The target was a bacterial response regulatory domain-containing protein.

Target sequence: MQIGVDSQRSIENKRVFVVESDEINSMGLQFMLADENETHVLSSVSAAIDKSQAWPPHLVLLGIGLIRSEGATLINLIKAAMNNVRILLVCDSADDSAVKAALAQGADGTLLTPLRIETVRRKVDSALGRAVPISIPVVRS

Starting binder sequence: QRYYNEIEFYIVPPKSPEEREDYEAFARAIIDNPDVAEVTLPVSGETLYVKAIRTRERPDGSVIFVVLVEDENGNEDVRIFVAKR

This is the structural model for those sequences.
């Protein structure tokens, strides 16, 4: 039984950057994630790096449009500036060459559109190392 | 109060004219009454319970709506649409 009685927050809030130039995606992601995470939206990787100096994130959600315009080397820049950060690529296909390049440079996975709140929350929780809610596991090996 | 000629759907756009009719009815209900607690969709007959609404007005006067809904089974979803004049 979870006994976090002297804590009003049973789950420690993690810091999540939404680094996305598409305003619809960024607003949607912030809305989906703000209840369980401290979420910040940044429109560029340079702004994210600047913010991270005083406020290091645990997870970056990176819009693939930024990789297409600036190259997969953005992954190396993020990893160099942000200690132990996980990176999920917000994209419409895992088969995209920009996505494959970013994964090869060290991005940790993808977050595929269309962005469904249950899927987004589950992917983010997994990337943050949180316990995944256990539905009834009827089979135990 | 609020008059919008055009509504665009984002994140999960409609895949058919029937689904578009339901999406448009939902969007109109939210726009017409921001305190609405539930919307029954005219084509599918499904009822969506409105849990939260966020809005942002763009410089061109269009308004982004982000709406958290819950279906009759308790499954959550987010509807995003932009209303334009």
């Amino acid at each position: 039984m979870q006994i976090g009685v002297d804590s009003q927050r049973s789950i420690e809030n993690k810091r999540v950057f939404v680094v996305e130039s598409d305003e619809i995606n960024s607003m949607g992601l912030q809305f989906m994630l703000a209840d369980e995470n401290e979420t910040h939206v940044l429109s560029s990787v340079s702004a994210a790096i600047d913010k991270s100096q005083a406020w290091p994130p645990h997870l970056v959600l990176l819009g693939i449009g930024l990789i297409r315009s600036e190259g997969a080397t953005l992954i190396n820049l993020i990893k160099a500036a942000m200690n132990n950060v996980r990176i999920l690529l917000v994209c419409d296909s895992a088969d995209d060459s920009a996505v494959k390049a970013a994964l090869a440079q060290g991005a940790d996975g993808t977050l595929l559109t269309p962005l469904r709140i249950e899927t987004v929350r589950r992917k983010v929780d997994s990337a943050l190392g949180r316990a995944v809610p256990i539905s009834i596991p009827v089979v135990r090996s | 109060q609020r008059y919008y000629n055009e509504i665009e759907f984002y994140i999960v756009p409609p895949k058919s004219p029937e689904e578009r009719e339901d999406y448009e009815a939902f969007a109109r209900a939210i726009i017409d009454n921001p305190d609405v607690a539930e919307v029954t969709l005219p084509v599918s007959g499904e009822t969506l319970y409105v849990k939260a609404i966020r809005t942002r007005e763009r410089p061109d006067g269009s308004v982004i709506f982000v709406v958290l809904v819950e279906d009759e089974n308790g499954n959550e979803d987010v509807r995003i649409f932009v209303a334009k004049r």

All structures and binding outcomes described here came from computational prediction, and none was measured.

Variant 1 was Y10H/E76D. In the starting binder, loop residue Y10 lay against target I24, and strand residue E76 formed a salt bridge with target R121. Relative to the start, the pair was predicted to give a roughly equivalent binder, and it was not kept. H10 still met I24, while D76 held the bridge and also contacted target I117, so both replacements appeared to preserve the original roles.

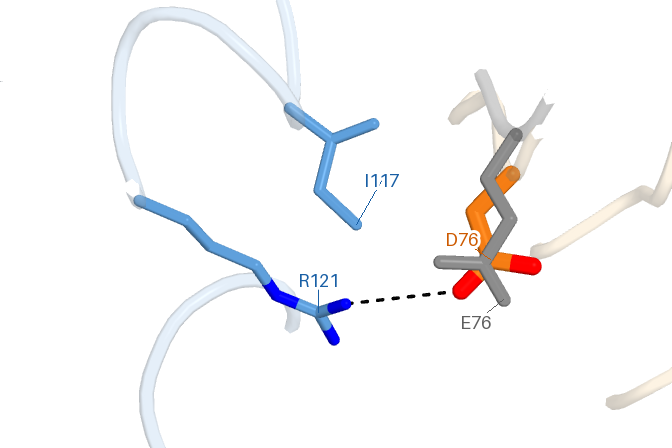
E76D beside target I117 and R121, with the old side chain in gray, the new one in orange and target residues in blue. The close-ups each come from a single predicted structure, whose polar contacts are dashed; the text goes by what most predictions agree on, which may be fewer bonds.

Variant 2, R58K/E76G, changed two strand residues that formed salt bridges, R58 with target E23 and E76 with target R121. In this binder, the pair reduced predicted binding. No reliable bound arrangement emerged, leaving the new contacts unknown. Glycine removed a charge and may have loosened the strand, but its effect could not be separated from that of the lysine.

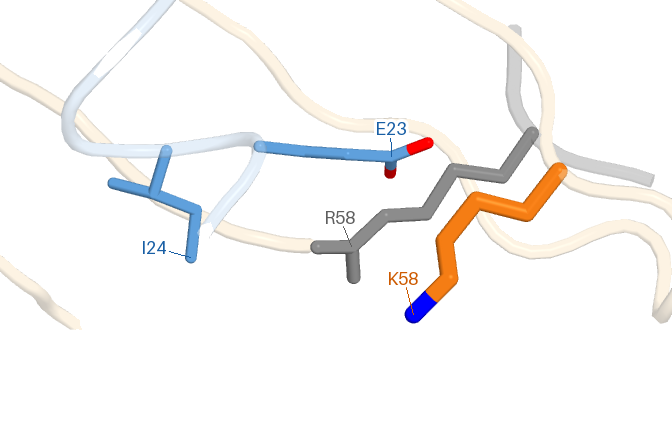
R58K with target E23 and I24.

Variant 3, D77N, neutralized a strand residue that had been paired with target R116. In the model, it seemed to leave complex formation about as favorable as before, and the start remained the best design so far. N77 lost the salt bridge and only grazed target I117, suggesting that the bridge had contributed little.

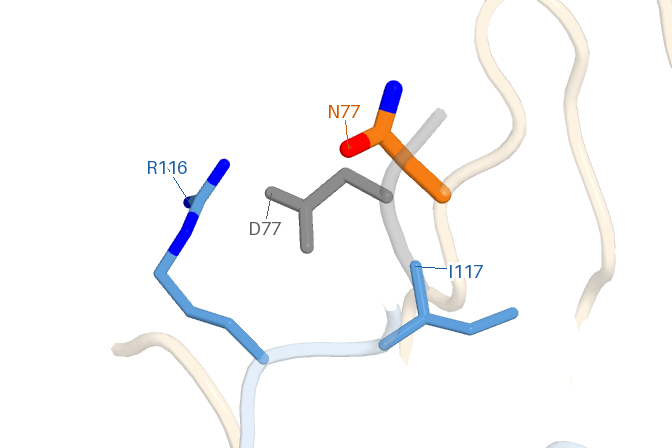
D77N with target R116 and I117.

Variant 4 made two substitutions along one strand, A52R/R56S. A52 had touched target F31, while R56 had bridged to target E23 and rested on target M27. Edited this way, the binder was expected to bind more strongly, and it became the best design so far. R52 stayed against F31, and S56 hydrogen-bonded to E23 while still touching M27, although binder V78 lost contact with target I117. The longer side chain at 52 may have covered F31 better, but this variant isolated neither substitution.

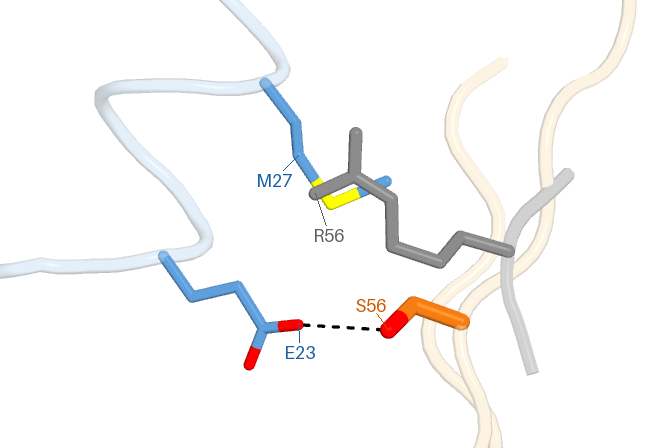
R56S with target E23 and M27.

Variant 5, I11S, altered a loop residue that had nestled against target L115. With serine there, the target was predicted to be held more weakly. S11 made only glancing contact with target P114 and L115. Binder V78 regained target I117, but that apparently did not make up for the lost hydrophobic contact between the loops.

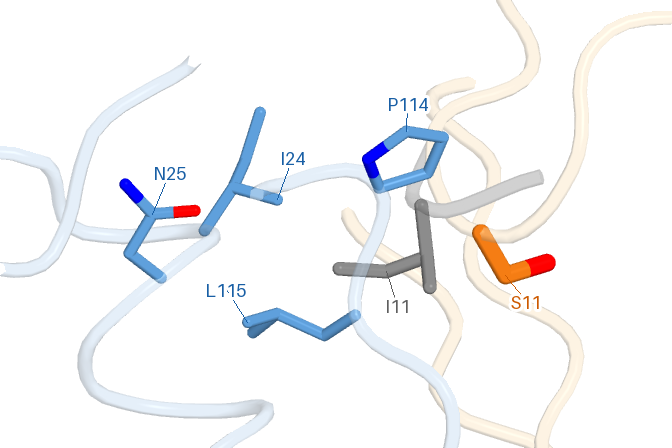
I11S with target I24, N25, P114 and L115.

Variant 6, S56D, replaced the serine that hydrogen-bonded to target E23 and touched target M27. Relative to the best design so far, it made a poorer binder in the prediction. D56 kept the M27 contact but lost the hydrogen bond, probably because a carboxylate could not donate one and would repel the like charge of E23.

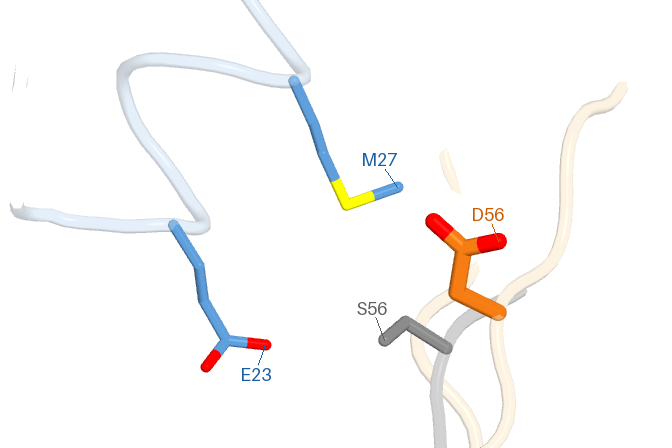
S56D with target E23 and M27.

Variant 7, V78M, lengthened a strand residue seated against target F31 and M32. The substitution lowered computed binding. M78 retained both contacts and also reached target G28, so the added reach brought no benefit. A compact, branched valine may have suited both the strand and the space beside the target helix better than a flexible methionine.

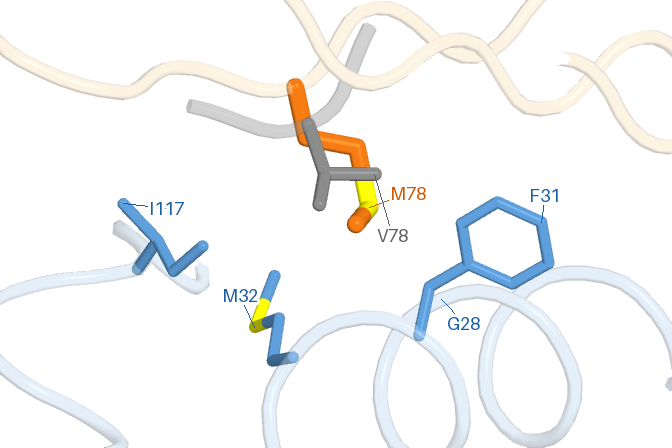
V78M with target G28, F31, M32 and I117.

Variant 8 was R58M. In the best design so far, R58 only brushed target E23 and I24. The substitution seemed to strongly disfavor the modelled complex. M58 remained in marginal contact with E23, and so small a change in contacts did not explain the size of the drop. Loss of longer-range attraction to the acidic E23 was one possibility.

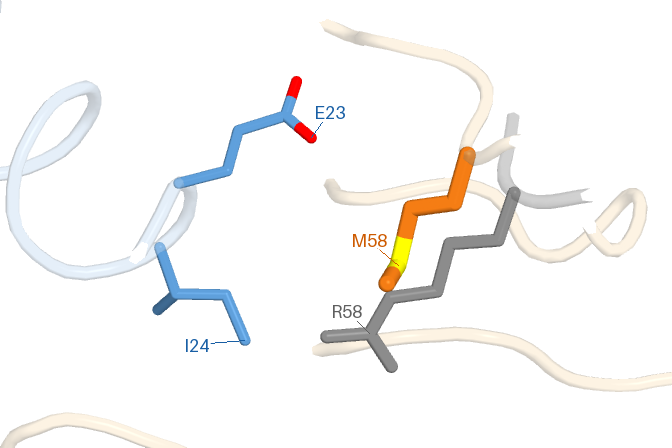
R58M with target E23 and I24.

Variant 9, R54Y, replaced a strand arginine that lay across target M27 and F31 and hydrogen-bonded to target Q30. The edited binder was predicted to bind far less strongly. Y54 kept the nonpolar contacts, and binder I11 gained target I24, but the bond to Q30 disappeared. Arginine probably offered a combination of flexible stem and polar tip that the rigid ring could not reproduce.

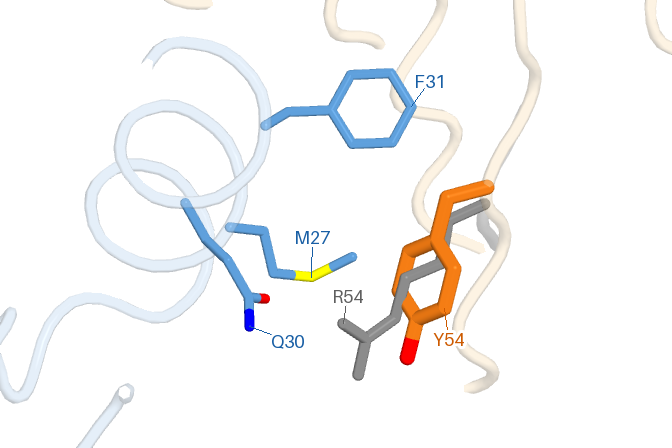
R54Y with target M27, Q30 and F31.

Variant 10, L68I, moved the branch point of a strand side chain that touched target F31. Had it been adopted, the expected hold on the target would have been weaker. I68 touched F31 and also target I117, so the contacts alone gave no explanation. The shape of leucine may simply have fitted better beside the aromatic ring.

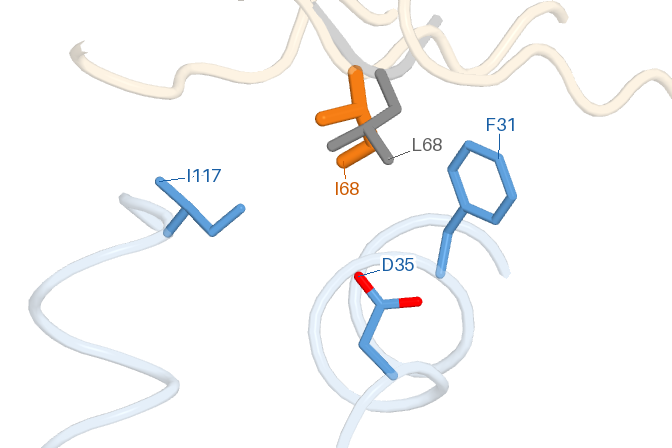
L68I with target F31, D35 and I117.

Variant 11, I64Y, changed a strand residue lying against target E23, I24 and M27. Compared with the best design so far, it was computed to be a much poorer binder. Y64 kept those neighbors, but binder R54, S56 and V66 all lost contact with M27. The bulky ring probably disrupted the fit around that methionine, and new contacts from binder I11 to target I24 and binder V78 to target I117 did not compensate.

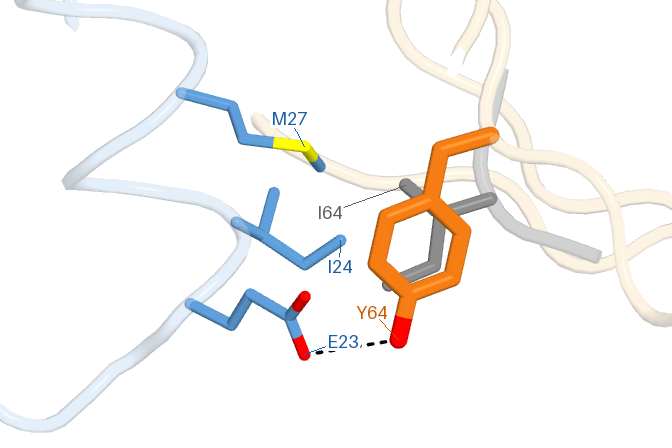
I64Y with target E23, I24 and M27.

Variant 12, Y10K, replaced the loop tyrosine resting on target I24. In this binder, it boosted predicted binding and was carried forward with A52R/R56S. K10 still met I24, presumably through its aliphatic stem, and binder I11 now reached I24 too. The slimmer side chain may have let the loop settle closer, and its positive charge may have suited the region near target E23.

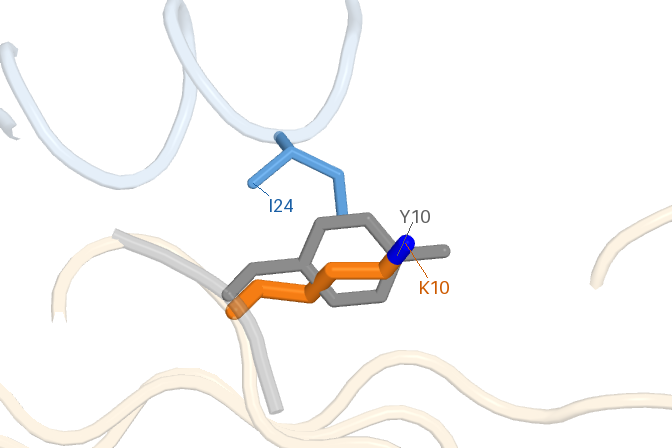
Y10K with target I24.

Variant 13 was R52A/N75E. R52 had covered target F31 and formed a salt bridge with target D35, whereas strand residue N75 had no consistent target contact. In the prediction, the pair seemed to weigh heavily against complex formation. The binder could not be placed reliably on the target. Removing the bridge while adding negative charge was a plausible cause, though the share of each substitution remained unknown.

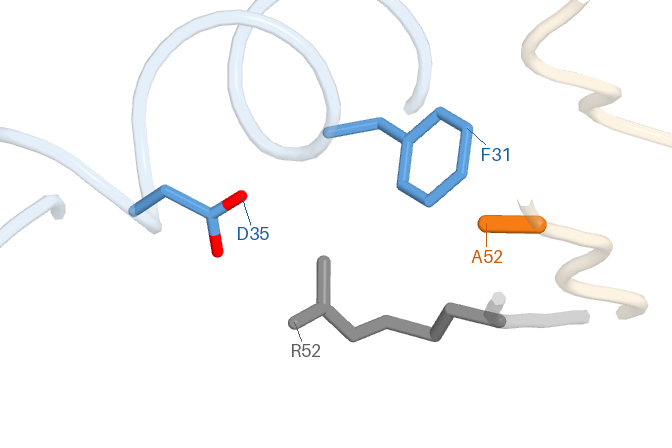
R52A with target F31 and D35.

Variant 14 was R54M/D77W. R54 had contacted target M27 and F31 and hydrogen-bonded to target Q30, while D77 by now only skimmed target I117. With both changes, the binder was expected to bind much less strongly. No dependable picture of the interface was obtained. Methionine lacked the polar tip of arginine, consistent with the result for R54Y, but the large tryptophan could also have contributed.

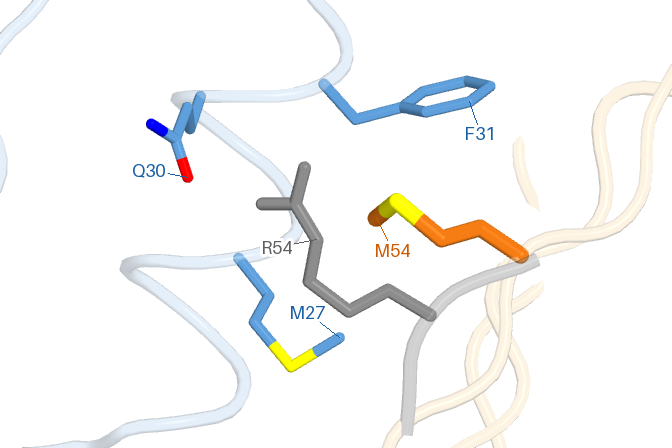
R54M with target M27, Q30 and F31.

Variant 15, L68F, put an aromatic ring in place of the leucine beside target F31. The target was predicted to be held far more weakly as a result. F68 still touched F31, so no lost contact accounted for the drop. Together with L68I, this suggested a site sensitive to shape, where hydrophobicity alone was not enough.

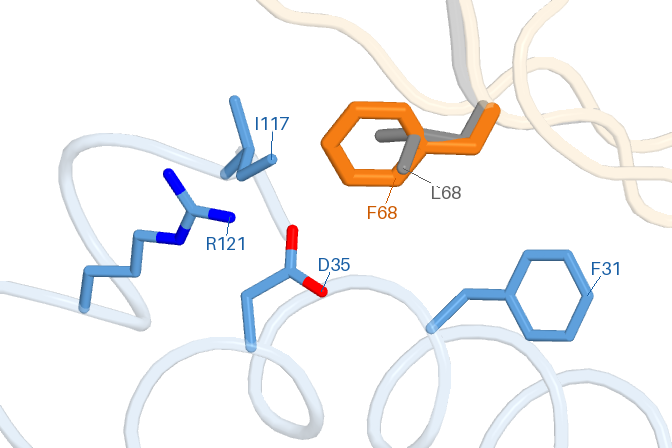
L68F with target F31, D35, I117 and R121.

Variant 16, V66L, enlarged a strand residue that sat against target M27 and F31. It made a better binder in the model and became the best design so far. L66 kept both contacts, while binder R58 regained its salt bridge with target E23 and binder V78 regained target I117. In exchange, binder R54 lost target M27, binder I80 lost target I24, and binder S56 no longer hydrogen-bonded to E23. Leucine may have filled the center more completely and slightly reseated the sheet on the helix.

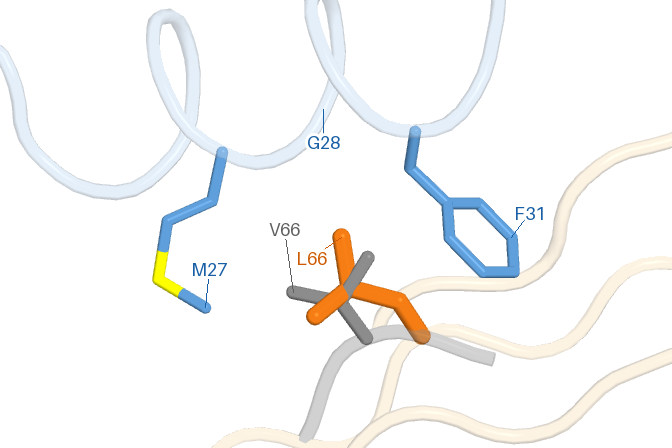
V66L with target M27, G28 and F31.

Variant 17 combined two loop substitutions, I11Q/A37P. I11 had lain against target I24 and L115, and A37 had no persistent target contact. The pair did not appreciably alter computed binding and was not kept. Q11 only grazed target P114, P37 made no lasting contact, and binder K15 no longer sat near the like charge of target R116. Relief of that repulsion might have offset the lost packing, which would reconcile this result with I11S, but an effect of the proline could not be excluded.

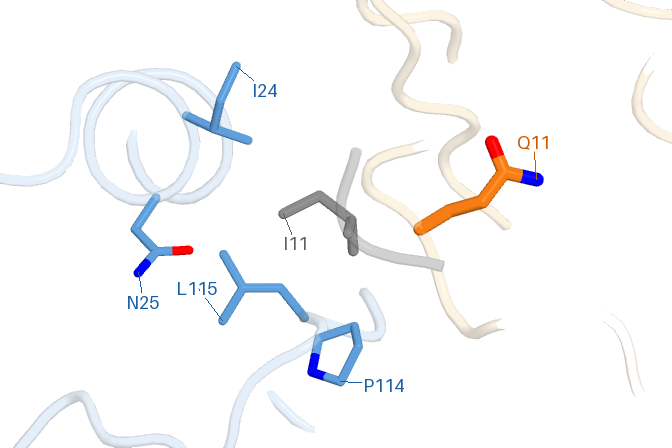
I11Q with target I24, N25, P114 and L115.

Variant 18, D77L, put a hydrophobic side chain at a strand position that had only fleeting contact with target I117. It seemed to leave modelled complex formation essentially unaffected and was not adopted. L77 likewise just brushed I117. As with D77N, the charge at this position appeared to be dispensable.

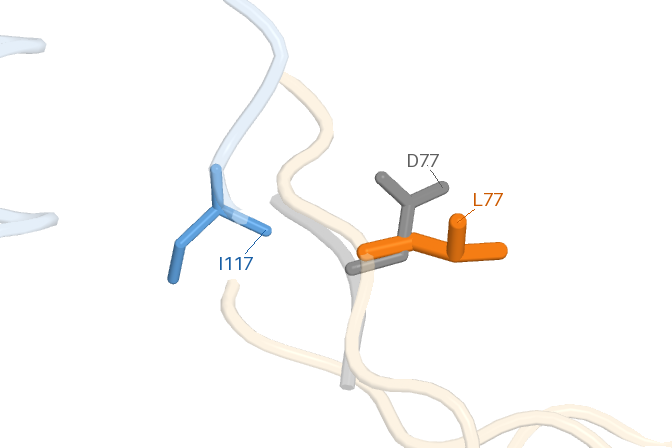
D77L with target I117.

The best design overall was variant 16, which carried Y10K/A52R/R56S/V66L. It was predicted to bind far better than the start, and its interface was modelled with confidence.

Final binder sequence: QRYYNEIEFKIVPPKSPEEREDYEAFARAIIDNPDVAEVTLPVSGETLYVKRIRTSERPDGSVIFLVLVEDENGNEDVRIFVAKR

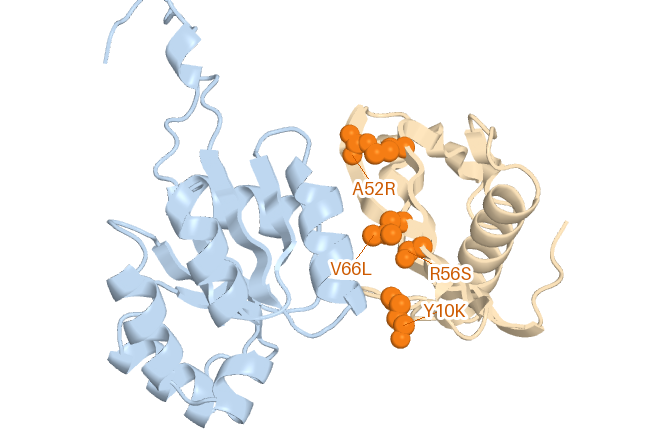
The whole final complex, with the target in pale blue, the binder in pale orange and side chains that differ from the start as orange spheres.

Taken together, the predictions favored a binder sheet with closely fitted aliphatic side chains against the helical target surface of I24, M27, F31 and M32, extending to I117. Binder I64, L66, L68 and V78 carried this center. Modest enlargement to leucine helped at 66, whereas aromatic rings at 64 or 68 were strongly disfavored, and isoleucine at 68 or methionine at 78 also fared worse.

Around that center, the predictions favored polar groups matched to the target: binder R52 for target D35, binder R54 for target Q30 and binder R58 for target E23. Serine at 56 was favored together with R52, while an acid there, next to E23, was best avoided. An acid at binder position 76 paired with target R121, although its removal was never tested alone. In the binder loop, lysine was preferred to tyrosine at 10, and isoleucine to serine at 11, beside target L115. Binder position 77 tolerated both asparagine and leucine with little change in predicted binding.